The target is a bacterial DUF2283 domain-containing protein: MQITYDREVDALYIRFLKATVTTREVAEGIAVDYAADGRVAGIEILDANKRLKDLEVLRHVVFEETGPDTSTPT

The starting binder is a nanobody: QVQLVESGGGSVQAGGSLRLSCAASGNTDSIKAMGWFRQGPGKEREGVASINRGDGVMYYTDSVKGRFTISQDNAKNTIYLQMNSLKPEDTAMYFCAGGKNGHFFLTRTTGIDYWGRGTQVTVSS

Structure prediction before any mutation:
């Protein structure tokens, strides 16, 4: 997973999959990139300061698995 | 010092095909992504397709999915747009775009560093 923030454009880009995509704006300033099989390959957030309010969240990322757990996180 | 020159526009009947070309010249090493935008009558300029010149990843808007294909020839600093199954709503001035970043967004024109003069595509019903 790759996360990039472009300060010049004020745009956040999250890429899950490197593939040819179709981009669809699903809400004002928020687009989803779909792979050919319909899986989500990326998320684009434009005007990110306006939409996310505090971009410091990008400097602290926590990944947690919740719900019924079949493996133990380390 | 970057110049983008489009060609291949014209008039075609609905269902027809056209192939656009955009040749880049000048300081082409500064261009990391290239793509196509279009502007229809009374509308804002909108993204159509783009390609990252380094990794070859291609982006399309939903309205052209399956009908348009972007491609590149990096030896010639040229991108192409193959437009098939053309519809009257595809009528627009098509602009070549270039960016210094490896990705520019099709939903906005901010972040585009270079523009061509455009080539007209007219699709009659």
């Amino acid at each position: 997973m790759q996360i990039t923030y472009d300060r010049e454009v004020d745009a956040l880009y999250i890429r899950f999959l490197k593939a040819t995509v179709t981009t669809r704006e699903v809400a004002e300033g928020i687009a989803v990139d779909y792979a050919a099989d319909g899986r989500v390959a990326g998320i684009e957030i434009l005007d990110a300061n306006k939409r996310l309010k505090d971009l410091e969240v990008l400097r602290h990322v926590v990944f947690e698995e919740t719900g019924p757990d079949t493996s133990t996180p380390t | 010092q970057v110049q983008l020159v489009e060609s291949g526009g014209g008039s075609v009947q609905a269902g027809g095909s056209l192939r656009l070309s955009c040749a880049a010249s000048g300081n082409t090493d500064s261009i990391k992504a290239m793509g196509w935008f279009r502007q229809g009558p009374g509308k804002e300029r909108e993204g159509v397709a783009s390609i990252n010149r380094g990794d070859g990843v291609m982006y399309y808007t939903d309205s052209v999915k399956g009908r348009f294909t972007i491609s590149q020839d990096n030896a010639k600093n040229t991108i192409y747009l193959q437009m098939n199954s053309l519809k009257p709503e595809d009528t627009a001035m098509y602009f070549c775009a270039g960016g210094k970043n490896g990705h520019f967004f099709l939903t906005r024109t901010t972040g585009i560093d270079y523009w061509g003069r455009g080539t007209q595509v007219t699709v009659s019903s």

The site lies mostly on the target's strands. The binder's CDR2 and adjoining framework pair backbone to backbone with target V21 and T23. CDR3 covers target A11, Y13 and L46, a largely nonpolar patch bordered by the target's acidic D6, E25 and E44.

Every structure and binding outcome here is computed, and none is measured. Numbering runs sequentially along each chain, without an antibody scheme, and residues are the binder's unless assigned to the target. Each variant is compared with the parent sequence, the best design up to that point.

## Variant 1: Y59Q

Does Y59Q strengthen binding to the target?

Prediction: Yes, it strengthens binding. In CDR2, Y59 hydrogen-bonds to target Y13 and rests on target V21. Glutamine keeps the second contact and bonds instead to target T23 and E44, which may suit its flexible amide. Y59Q is carried forward.

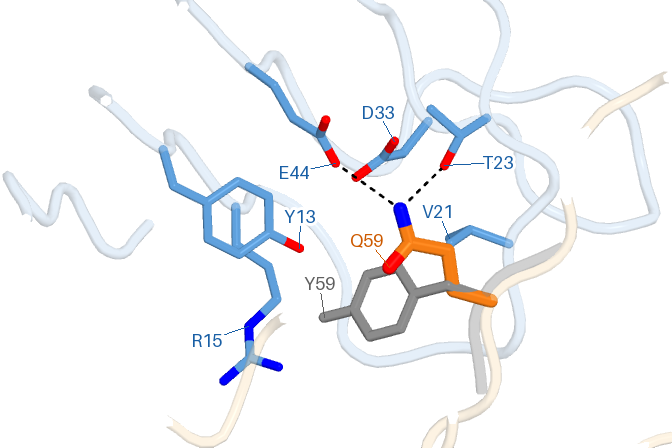
Y59Q near target Y13, T23 and E44, with the old side chain gray, the new one orange and target residues blue. Only one of the repeated predictions is pictured each time, with dashes for its possible hydrogen bonds; the text goes by what most predictions agree on, which may be fewer bonds.

## Variant 2: V57A

After V57A, how well does this binder bind?

Prediction: Probably less well than before. V57 in CDR2 lies against target K18, whereas alanine makes no lasting contact. A lone methyl group may be too short to reach the lysine. V57 stays.

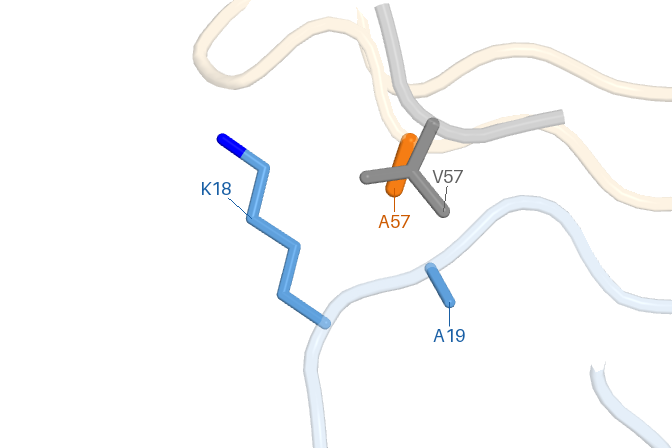
V57A beside target K18 and A19.

## Variant 3: M58A

Does M58A do anything to binding at all?

Prediction: Not really, it's neutral. This CDR2 position loses its packing against target T20 but keeps its backbone hydrogen bond with target V21, suggesting that the backbone matters more here. The parent sequence keeps M58.

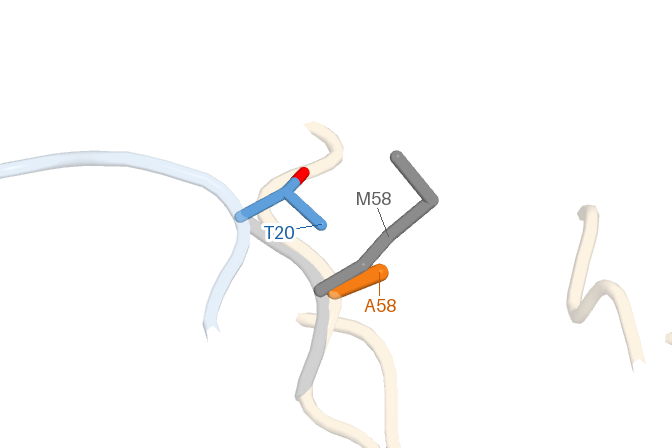
M58A beside target T20.

## Variant 4: D55L

Does D55L strengthen binding?

Prediction: No, binding gets weaker. Both residues only graze target R15 and K18 from CDR2, so local contacts do not explain this. Elsewhere, D62 loses a backbone bond with target T23, and R108 a salt bridge with target D47. D55 stays.

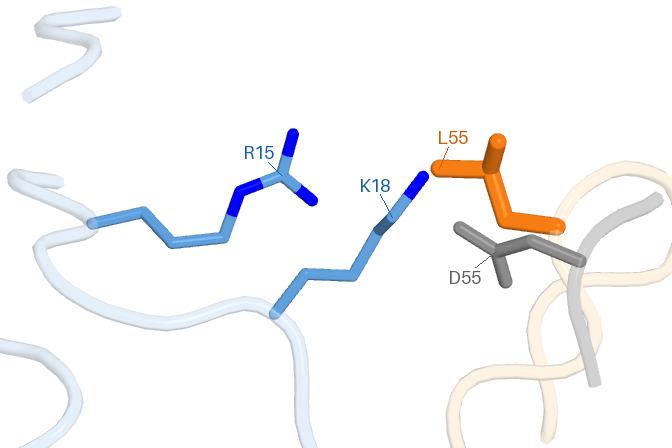
D55L near target R15 and K18.

## Variant 5: H103L

How well does the binder bind after H103L?

Prediction: Probably about as well as before. Leucine preserves this CDR3 position's packing on target Y13 but cannot replace its hydrogen bond to target E44. That bond therefore seems dispensable. The mutation is not kept.

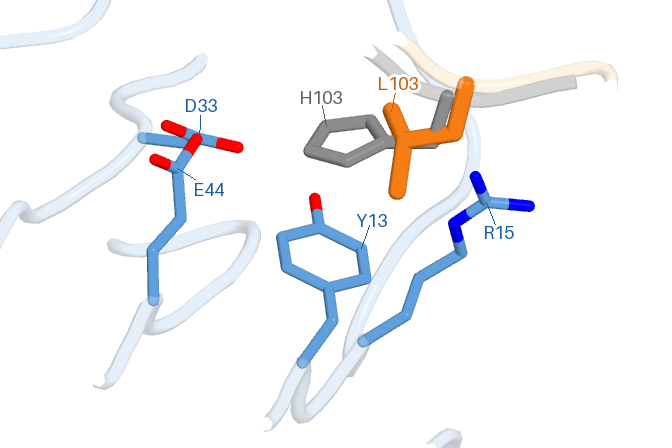
H103L near target Y13 and E44.

## Variant 6: T107L

Does T107L affect binding at all?

Prediction: Yes, it strengthens it. T107 in CDR3 sits against target E25, while leucine only brushes target T23. The benefit may come from the loop resettling: L106 now meets target E25, H103 packs against target E44, and F105 leaves target E44 and L46 for target D6. T107L joins the parent sequence.

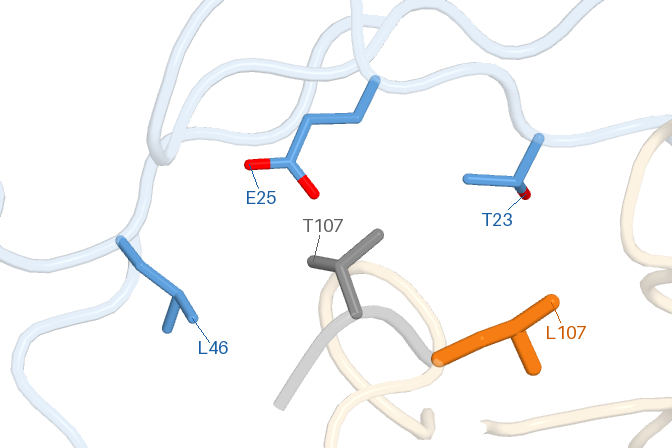
T107L near target T23, E25 and L46.

## Variant 7: D55Y, M58L, L106S, L107R

Do D55Y, M58L, L106S and L107R together strengthen binding?

Prediction: No, binding gets far weaker, and the binder cannot be placed reliably. In the parent sequence, D55 forms a salt bridge with target K18, and L106 in CDR3 nestles among target E25, G29, I30, A31, E44 and L46. A small polar serine might fill that space poorly, but no single mutation can be blamed. All four are dropped.

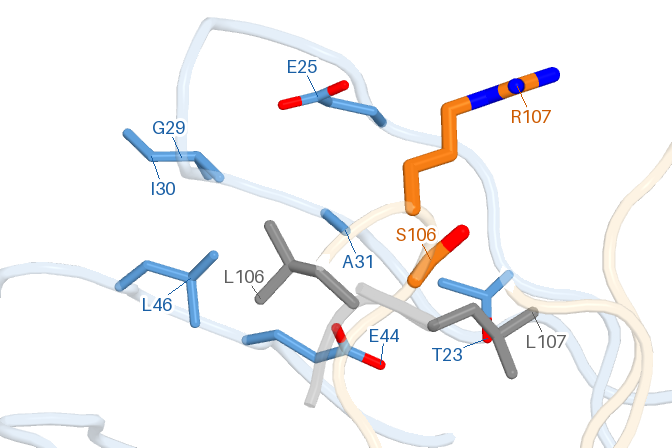
L106S and L107R near target E25, I30, A31 and L46.

## Variant 8: F105P

After F105P, how well does this binder bind?

Prediction: Probably less well than before. F105 in CDR3 spreads over target D6, V9, A11 and Y13, while proline reaches only target L46. It probably covers too little of the patch and may also constrain the loop. F105 stays.

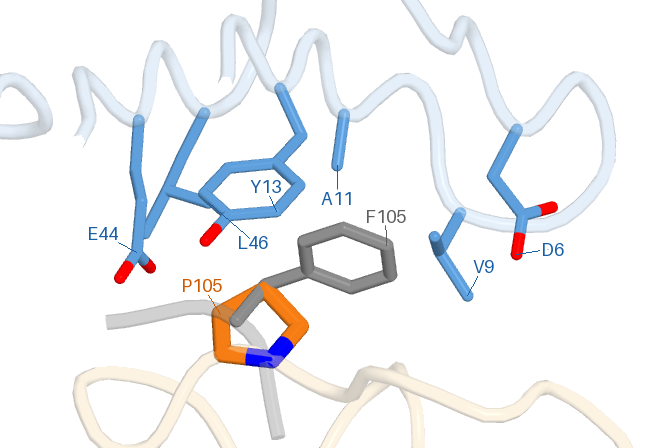
F105P among target V9, A11, Y13 and L46.

## Variant 9: N101Y

Does N101Y make any difference to binding?

Prediction: Not really, it's neutral. N101 in CDR3 hydrogen-bonds to target D6, and tyrosine finds no stable partner. H103 also lets go of target E44, but F105 regains target E44 and L46, so the changes may cancel. N101 stays.

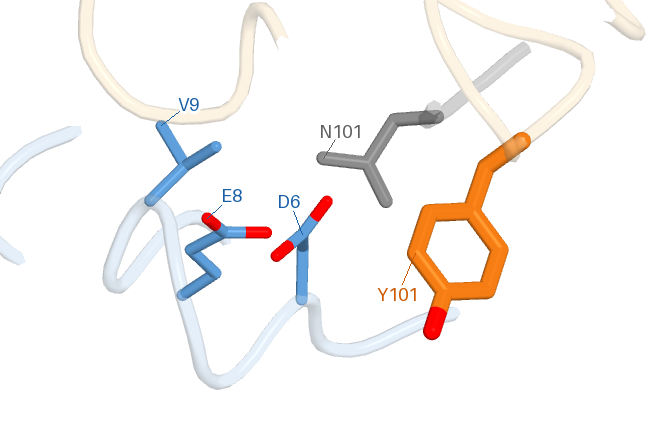
N101Y near target D6, E8 and V9.

## Variant 10: R108Y

Does R108Y strengthen binding?

Prediction: No, binding gets weaker. Tyrosine keeps this CDR3 position against target L46 but loses the salt bridge with target E25. A positive charge seems useful at this acidic border. R108 stays.

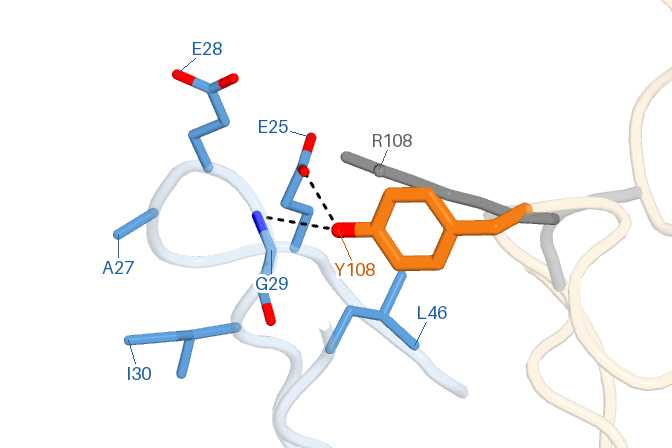
R108Y near target E25 and L46.

## Variant 11: F105L

With F105L, how well does the binder bind?

Prediction: Probably less well than before. Leucine holds target V9 and A11 and adds target L46, but gives up target D6 and Y13. Being hydrophobic is apparently not enough, and a broad, flat ring may fit better. F105 is retained.

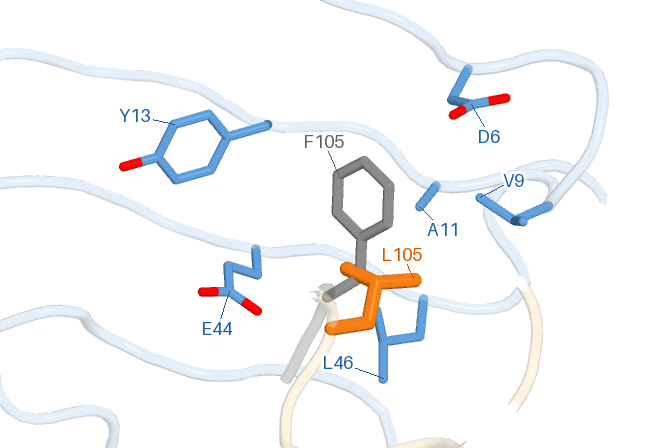
F105L among target D6, V9, A11, Y13 and L46.

## Variant 12: H103K

Does H103K do anything to binding?

Prediction: Yes, it strengthens it. Lysine still lies against target Y13 and replaces a hydrogen bond to target E44 with salt bridges to target D33 and E44. Since leucine makes little difference here, the charge is the likely advantage. H103K is carried forward.

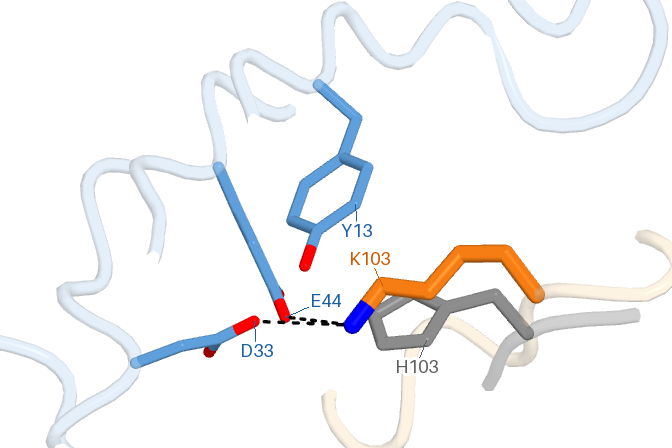
H103K near target Y13, D33 and E44.

## Variant 13: F105N

Does F105N strengthen binding?

Prediction: No, binding gets far weaker. In the current parent sequence, F105 touches target D6, V9, A11, Y13, E44 and L46. Asparagine keeps only the last, and is probably too small and polar for this surface. The mutation is dropped.

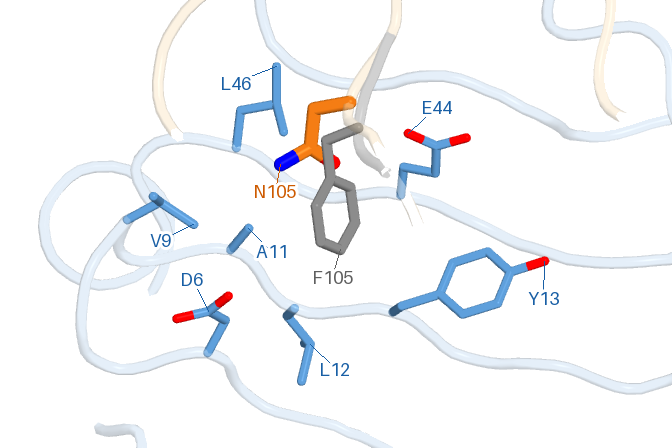
F105N among target V9, A11, Y13 and L46.

## Variant 14: V57I, Q59N, R108M, G111D

After V57I, Q59N, R108M and G111D, how well does this binder bind?

Prediction: Probably far less well than before. I57 adds contact with target A19, but the shorter N59 misses target E44, and the uncharged M108 loses the salt bridge with target D47. D111 meets target V9, bringing an acid toward an acidic region. The effects cannot be separated, and none of these mutations is kept.

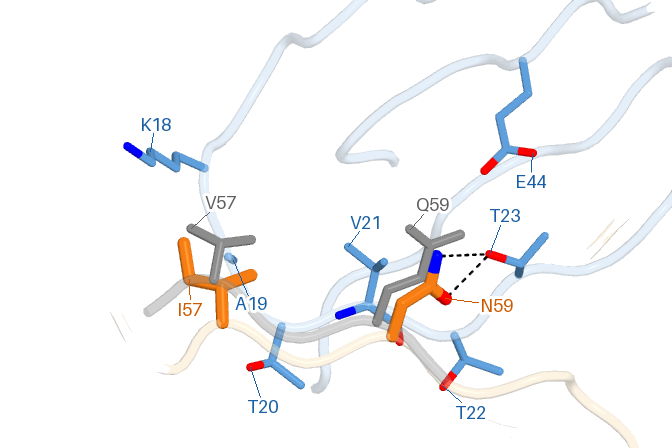
Q59N and V57I near target K18, A19, T23 and E44.

## Variant 15: G111V

Does G111V change binding at all?

Prediction: Yes, it weakens it. G111 in CDR3 only skims target E8 and V9. Valine presses on target V9, while F105 loses target D6. Added bulk may disturb the loop's fit. G111 stays.

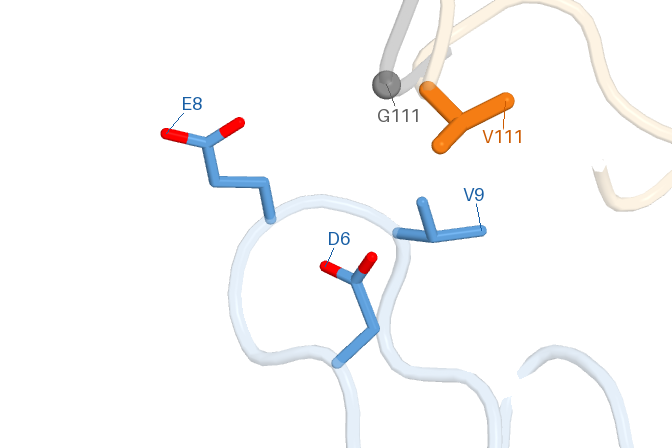
G111V near target D6, E8 and V9.

## Variant 16: V57I, G99V, F105Y, D113G

Do V57I, G99V, F105Y and D113G together strengthen binding?

Prediction: Yes, they strengthen binding. I57 remains on target K18, and Y105 covers target V9, A11, E44 and L46, though no longer target D6 or Y13. Also in CDR3, position 99 has no lasting contact either way, and D113G removes a negative charge near target E8. Less repulsion may outweigh hydrogen bonds lost by Q59 and N101, but no mutation can be credited alone. All four are carried forward.

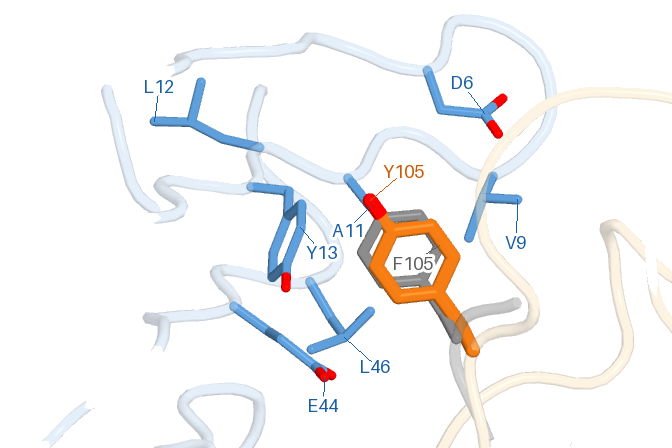
F105Y among target V9, A11, E44 and L46.

## Variant 17: L107T

After L107T, how well does this binder bind?

Prediction: Probably less well than before. L107 now rests on target E25 and L46. Threonine gains a hydrogen bond to target E44 but loses target L46. As in variant 6, leucine is preferred, perhaps for how it seats the loop. L107 stays.

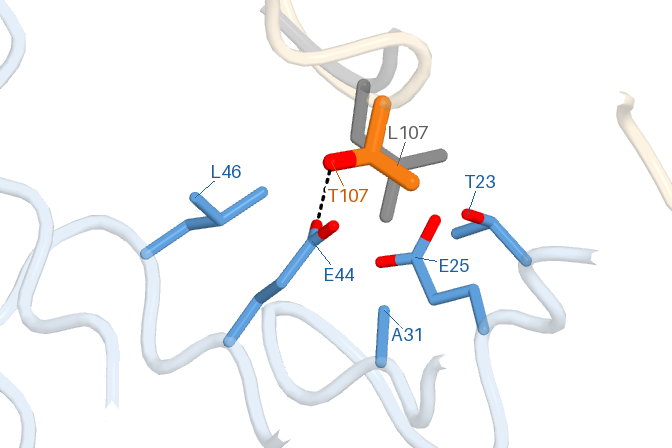
L107T near target E25, E44 and L46.

## What this target wants

The best design overall is variant 16: QVQLVESGGGSVQAGGSLRLSCAASGNTDSIKAMGWFRQGPGKEREGVASINRGDGIMQYTDSVKGRFTISQDNAKNTIYLQMNSLKPEDTAMYFCAGVKNGKFYLLRTTGIGYWGRGTQVTVSS

It carries V57I, Y59Q, G99V, H103K, F105Y, T107L and D113G. It is predicted to bind far better than the starting binder, with a confidently modelled interface.

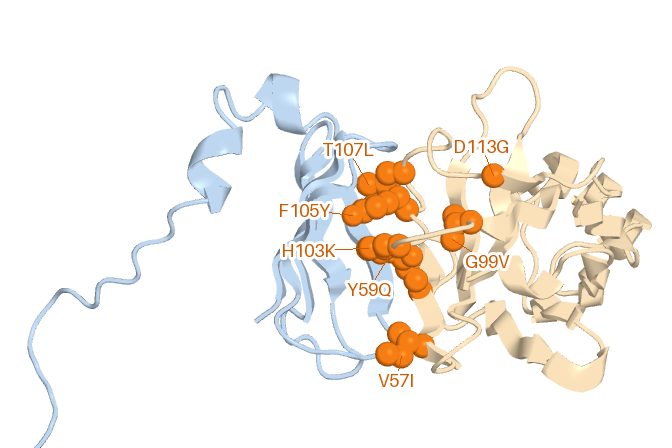
The final complex, with the target pale blue, the binder pale orange and side chains that differ from the start as orange spheres.

Along the target's strand at V21 to T23, the predictions favor backbone pairing through binder positions 58, 60 and 62, with a salt bridge from D62 to target R24. Nearby they favor glutamine at 59, a branched nonpolar side chain at 57, and aspartate over leucine at 55.

In CDR3, they favor an aromatic ring at 105 over the nonpolar patch and leucine at 107, beside the closely packed L106, which is never mutated alone. Long positive side chains at 103 and 108 appear to suit the surrounding target acids. The side chains at 58 and 101 seem to matter less.

The predictions argue against shrinking 57, removing the ring at 105 or the charge at 108, and adding bulk at 111. More tentatively, they favor keeping acidic side chains away from target E8.